Side-chain substitutions in a nanobody designed against NirD

The target is NirD, the small subunit of a nitrite reductase from Zooshikellaceae: MNLEQTTHLIELKVASILLEDDQQAWEKVCDLSDIPPDSGICIFYQNQQIALFNISVVNKVYAVSNYDPIGKANVMSRGIIGSVGESLVVASPLFKHHFNLITGECIEEPGVYLKTYDVRTTKNKVEIRENNK

The starting binder is a 120-residue nanobody: EVQLVESGGGLVQAGGSLRLSCAASGFISSSANMYWYRQAPGKEREWVAAITSDGSAYYADSVKGRFTISRDNSKNTVYLQMNSLKPEDTAVYYCNVLYFGPGLKEYDYWGQGTQVTVSS

Predicted starting complex, target first:
């Protein structure tokens, strides 16, 4: 097998891995410019209300359920972004419970979770999908 | 340091109305959420209402339809209009402001409270 054949085989393996990731369907839900820095918006995704947060200090968008499971209302997009210790959090606008933006776990009530979603950004396109857990 | 000063409390007959005000001394982020809580004697402090920076308002079930929270960002002030007051509304009412500033540091300010007493 010559170098050209080996390079092509590696490219095919990388393409196969990327195709498997693409089979976990990504859906565009908004433009990045639709999300004010350090603020949240609510969008609909497959009949779910999703809170999207554009966090400027880490240049990343996070997606969690808009439903506050403690406050029992769809309000999380109106929450405030911050940190507790080393954890990046959103504080619910109702009872100020802090939810970890990566894991979804409530800091004050361990074992209570917001549902989280995978997010990717490509230029001005924001896409989400279910994380398959 | 920010100080919150509540005013407008007092004694009122059942069925009456009061308007509470809470003014902040100092600078408050425009992204702040503002709250009213209350605490009756011998009871835990309970949430009454919240208003977000975009003006969305939320209420405890016990006060829905009777109380209205509002804010005036130009004055750094939050209000609670309380109508159809009941003896069960008797409590010290606390203003609260929450925001995250530079470095994602949490600022959670509380007022000293204003007494509301509703006589039957």
């Amino acid at each position: 097998m010559n170098l050209e054949q080996t390079t092509h085989l590696i490219e095919l393996k990388v393409a196969s891995i990327l195709l498997e990731d693409d089979q976990q369907a990504w859906e565009k839900v908004c433009d990045l410019s639709d999300i004010p820095p350090d603020s949240g918006i609510c969008i609909f995704y497959q009949n779910q209300q999703i809170a999207l947060f554009n966090i400027s200090v880490v240049n990343k968008v996070y997606a969690v359920s808009n439903y506050d499971p403690i406050g029992k209302a769809n309000v999380m997009s109106r929450g405030i972004i911050g940190s507790v210790g080393e954890s990046l959090v959103v504080a619910s606008p109702l009872f100020k419970h802090h939810f970890n933006l990566i894991t979804g776990e409530c800091i004050e009530e361990p074992g209570v979770y917001l549902k989280t979603y995978d997010v990717r950004t490509t230029k001005n396109k924001v896409e989400i999908r279910e994380n398959n857990k | 340091e920010v100080q919150l000063v509540e005013s407008g409390g007092g004694l009122v007959q059942a069925g009456g109305s009061l308007r509470l005000s809470c003014a902040a001394s100092g600078f408050i982020s425009s992204s702040a959420n503002m709250y009213w809580y209350r605490q009756a004697p011998g009871k835990e402090r309970e949430w009454v209402a919240a208003i977000t920076s975009d003006g969305s308002a939320y209420y405890a079930d016990s006060v829905k339809g009777r109380f209205t929270i509002s804010r005036d960002n130009s004055k750094n002030t939050v209000y609670l209009q309380m109508n159809s007051l009941k003896p069960e509304d008797t409590a010290v009412y606390y203003c609260n402001v929450l925001y995250f500033g530079p470095g994602l540091k949490e600022y959670d300010y509380w007022g000293q409270g204003t007494q509301v007493t509703v006589s039957s």

The site on the target includes the strand segment from Ile80 to Ser83 and the stretch from Ala91 to His98, mixing nonpolar side chains with charged ones such as Arg78 and Lys96. Residues are numbered sequentially along each chain, not by an antibody scheme. Structures and outcomes are computed rather than measured, with each substitution judged by how the modelled interface scores. Every candidate is made from the best design so far, called the template, and compared with it.

The first candidate carries Asp54→Trp in the binder's CDR2, and its predicted binding is weaker. A small acidic side chain gives way to a large aromatic one. Neither the candidate nor the starting design has a reliably modelled position on the target, so no contact can account for the difference.

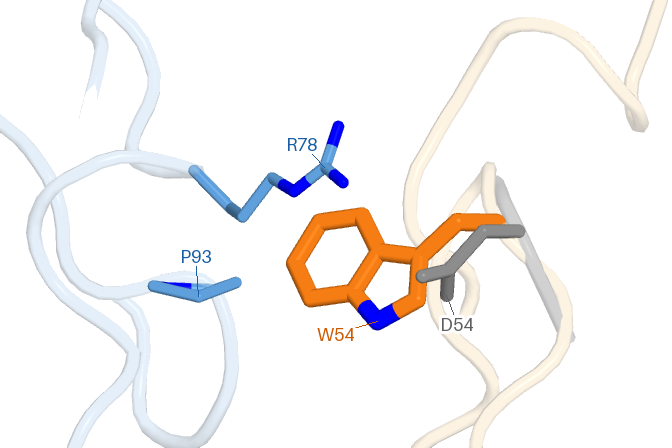
Asp54→Trp near target Arg78 and Pro93, with the old binder laid onto the new pose, the old side chain gray, the new one orange and target residues blue. Here and below, any dashes link polar atoms that lie close in one sampled model; the text counts only contacts that most of the models share.

Met34→Thr, in CDR1, is inferior by the score. This position usually points into a nanobody's core, where a shorter, branched side chain might support the loop less well. The binding geometry remains uncertain, however, and that explanation is conjecture.

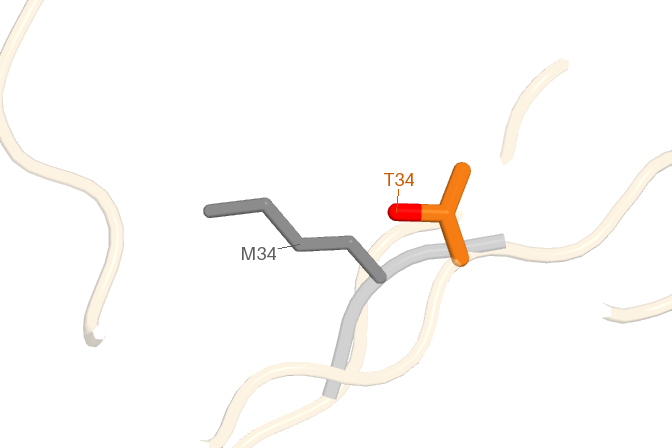
Met34→Thr, with no target residue close enough to be drawn.

With Asp108→Ser in CDR3, predicted binding is weaker. The substitution removes a negative charge and leaves a short hydroxyl side chain, but neither version is placed well enough to identify a partner on the target.

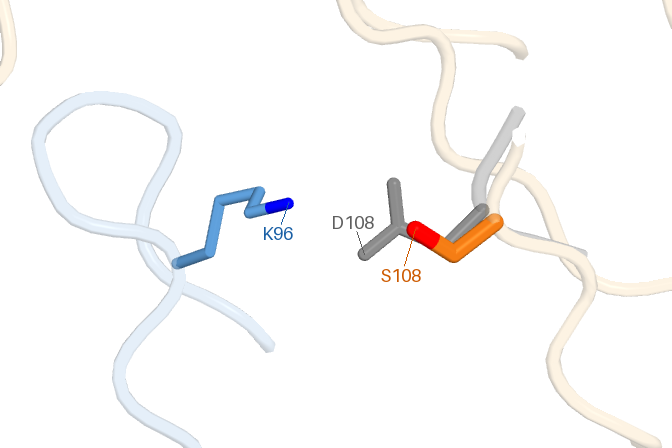
Asp108→Ser beside target Lys96.

Leu98→Asn, also in CDR3, yields a candidate that is inferior by the score. An amide offers less nonpolar surface than leucine and costs more to bury, which could matter if this position faces the target. The models are too uncertain to tell.

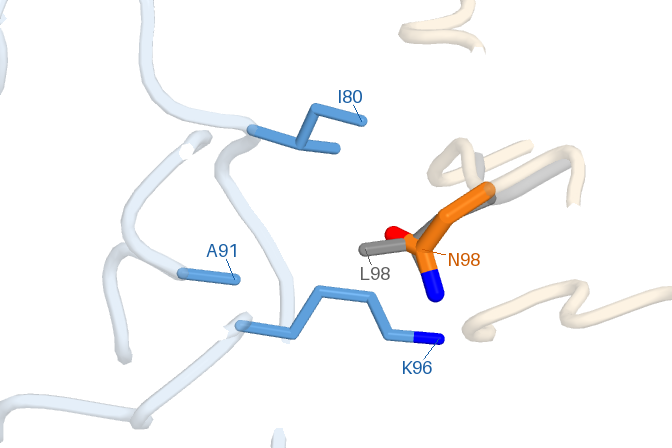
Leu98→Asn with target Ile80, Ala91 and Lys96.

The next candidate has Asp108→Leu, and predicted binding is weaker. Both a polar and a nonpolar replacement have now fared worse than aspartate. This suggests that the charge is useful, although no dependable contacts are available to confirm it.

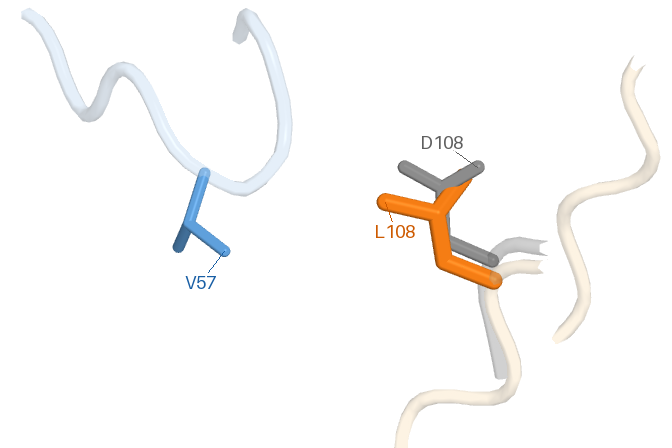
Asp108→Leu near target Val57, with the old binder laid onto the new pose.

Ser56→Asn in CDR2 is inferior by the score. The side chain grows a little and stays polar. With the complex still poorly defined, the cause is unknown.

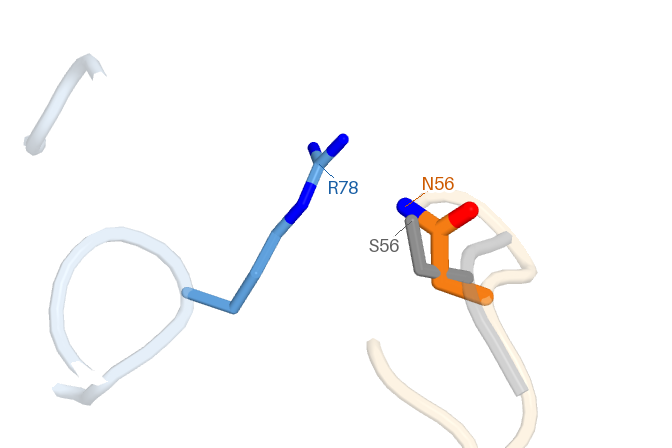
Ser56→Asn near target Arg78.

For Thr52→Asp, in the same loop, predicted binding is weaker. Aspartate adds a charge and gives up threonine's methyl group, and the unsettled models cannot show which change matters.

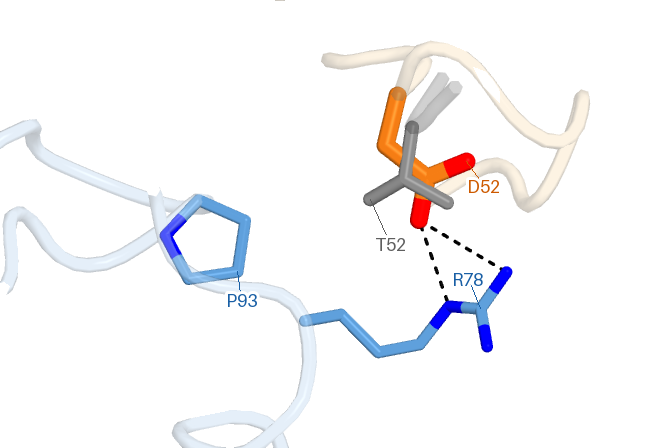
Thr52→Asp with target Arg78 and Pro93.

Phe100→Tyr in CDR3 proves inferior by the score. It adds only a hydroxyl to the ring and leaves the binder without a convincing placement. The starting design is still the template.

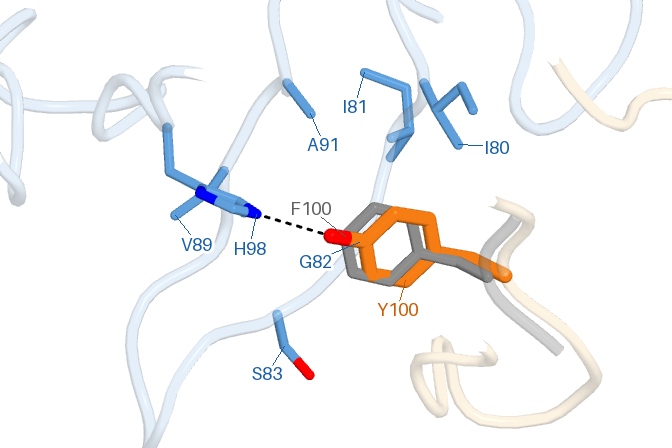
Phe100→Tyr beside target Ile80 to Ser83, Val89, Ala91 and His98.

With Leu98→Phe, predicted binding is stronger. A well-defined complex now appears, in which the binder's Phe98 rests against target Ile80, Ala91 and Lys96. Lysine suits such a patch because the carbon chain below its charged tip is nonpolar. The broad ring probably covers these three residues better than leucine can, and a nonpolar patch would also explain the poor result with asparagine. This candidate becomes the template.

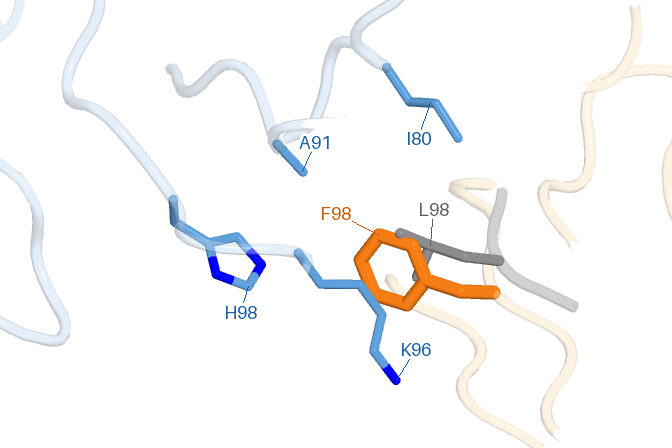
Leu98→Phe with target Ile80, Ala91, Lys96 and His98.

Phe100→Asn makes a candidate that is far superior by the score. The old ring lay against target Ile80, Ile81, Gly82 and Ala91, whereas asparagine touches only the two isoleucines. Other parts of the binder rearrange as well. Asn33 in CDR1 leaves target Ile80 and forms a hydrogen bond to the backbone of target Arg78. Leu104 in CDR3 gives up its packing and its backbone hydrogen bond with target Ser83, and gains contact with target Asp38 and Ile81.

The smaller residue thus touches less of the target, yet the design improves. A reasonable inference is that the ring had kept the neighboring loops from settling into a better fit. Asn100 joins Phe98 in the template.

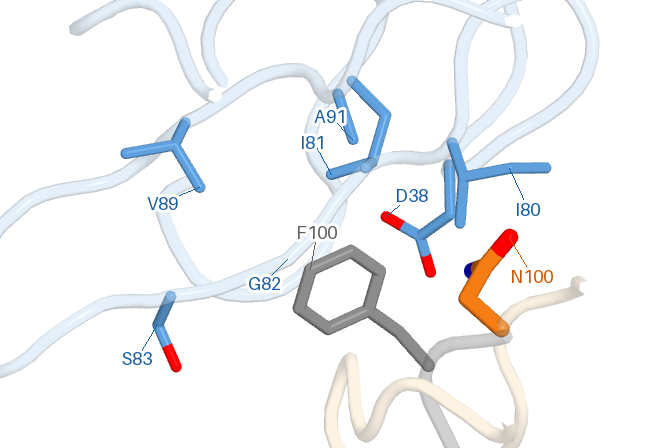
Phe100→Asn with target Asp38, Ile80 to Ser83, Val89 and Ala91.

When Glu106→Arg is made in CDR3, predicted binding is much weaker. In the template, the glutamate lies against target His98 and hydrogen bonds to it; with arginine, the binder no longer has a reliable placement. A carboxylate can accept a hydrogen bond from histidine, while the longer, positive arginine is a donor. It may also be unwelcome on a surface that already bears target Lys96.

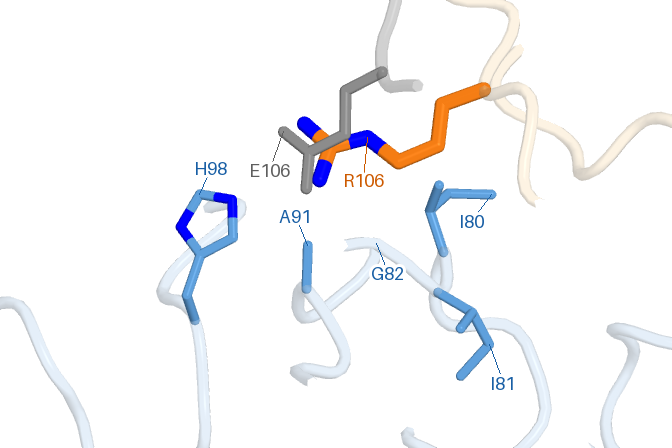
Glu106→Arg with target Ile80 to Gly82, Ala91 and His98.

Thr52→Ala is far inferior by the score. The template's threonine fits against target Arg78 and Pro93, and trimming it to alanine leaves the whole complex uncertain. Since aspartate also did poorly here in the starting design, the position seems to favor threonine's compact, branched, uncharged shape.

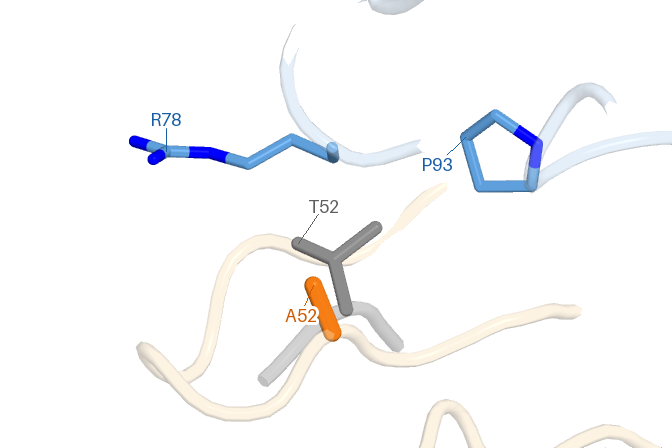
Thr52→Ala with target Arg78 and Pro93.

Phe98→Ile gives much weaker predicted binding. Isoleucine still meets target Ile80 and Lys96 but loses Ala91, and a new contact between the binder's framework Tyr37 and target Lys96 does not compensate. Nonpolar character alone appears insufficient. Leucine and isoleucine both trail phenylalanine, plausibly because they lack the reach and flat face needed to span the patch.

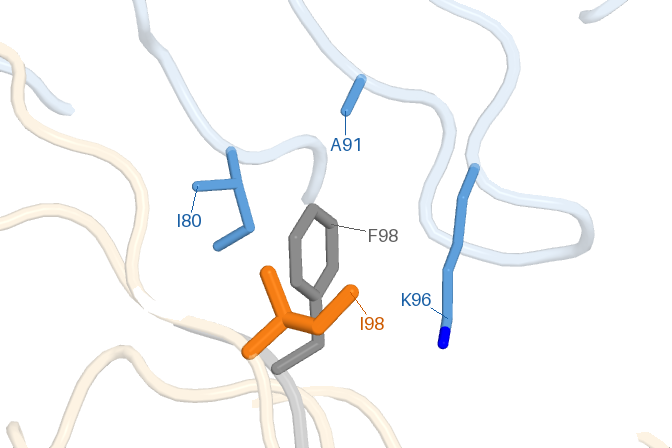
Phe98→Ile with target Ile80, Ala91 and Lys96.

The candidate with Asn96→Asp, at the base of CDR3, is superior by the score. The binder's Asn96 formed a hydrogen bond with target Lys96, and aspartate makes this a salt bridge. The two side chains are almost the same shape, so the gain probably comes from adding a complementary charge where a partner is already in position. The binder's Asn100 also acquires a hydrogen bond to the backbone of target Ile81. Asp96 is retained in the template.

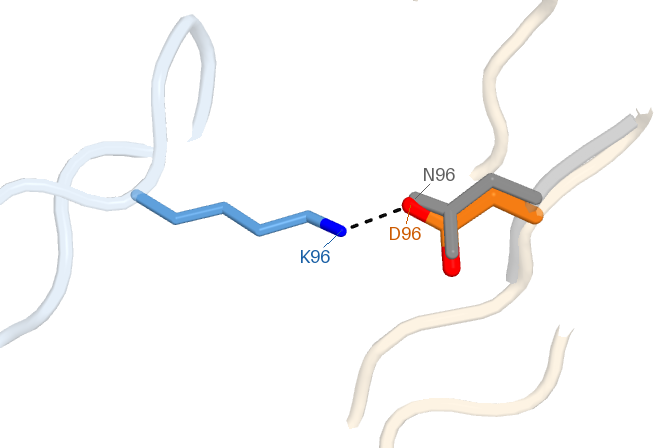
Binder Asn96→Asp beside target Lys96.

With Asn100→Tyr, predicted binding is much weaker. Tyrosine keeps the contacts with target Ile80 and Ile81, reaches Gly82 and hydrogen bonds to target His98, but the bond to the Ile81 backbone is lost. The binder's Asn33 returns from the target's Arg78 backbone to Ile80, its Leu104 leaves target Asp38 and rejoins Ser83, and its Thr52 loses target Pro93. This largely restores the arrangement seen with Phe100, supporting the inference that a bulky ring here makes local contacts at the expense of the wider fit.

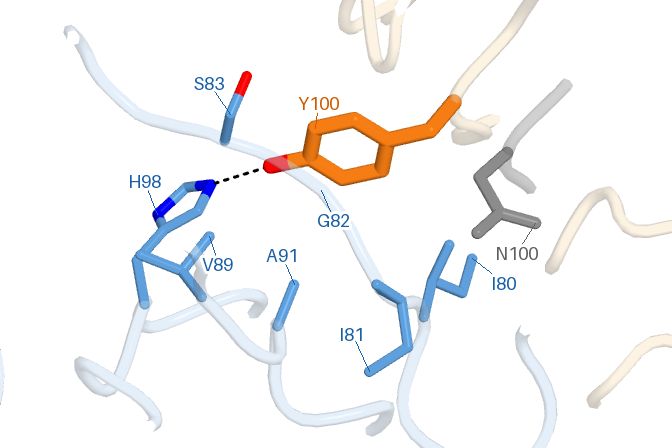
Asn100→Tyr with target Ile80 to Ser83, Val89, Ala91 and His98.

The best design combines Asn96→Asp, Leu98→Phe and Phe100→Asn. It is far superior to the starting design by the score, and its interface is predicted with confidence.

Its sequence is: EVQLVESGGGLVQAGGSLRLSCAASGFISSSANMYWYRQAPGKEREWVAAITSDGSAYYADSVKGRFTISRDNSKNTVYLQMNSLKPEDTAVYYCDVFYNGPGLKEYDYWGQGTQVTVSS

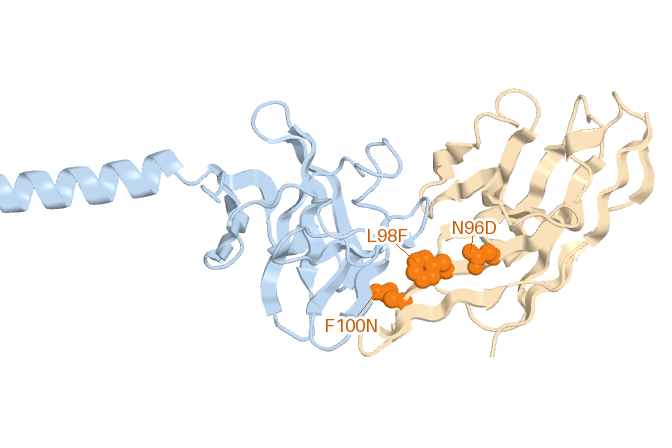
The whole final complex, with the target pale blue, the binder pale orange and the side chains that differ from the start shown as orange spheres.

Against this target, the predictions favor a binder whose CDR3 carries much of the interface. Position 98 calls for an aromatic ring over target Ile80, Ala91 and Lys96, and position 100 for a small polar side chain that can bond to the target's Ile81 backbone. Acidic residues suit positions 96 and 108, which both form salt bridges with target Lys96, and position 106, which pairs with target His98.

Outside CDR3, the models favor threonine at position 52, against target Arg78 and Pro93, with Asp54 also touching Arg78. Other modelled contacts were never tested by substitution. The binder's Asn33 and Tyr35 bond to the target backbone at Arg78 and Pro93, respectively. Its Trp47 meets target Phe95, its Tyr58 covers Val75 and Leu94, and its Leu104 lies against Asp38, Val57, Ile81 and Gly82.

The predictions argue against a smaller aliphatic or polar residue at binder position 98, an aromatic ring at 100, arginine at 106, and alanine at 52. More tentatively, they also discourage aspartate at 52 and removal of the negative charge at 108.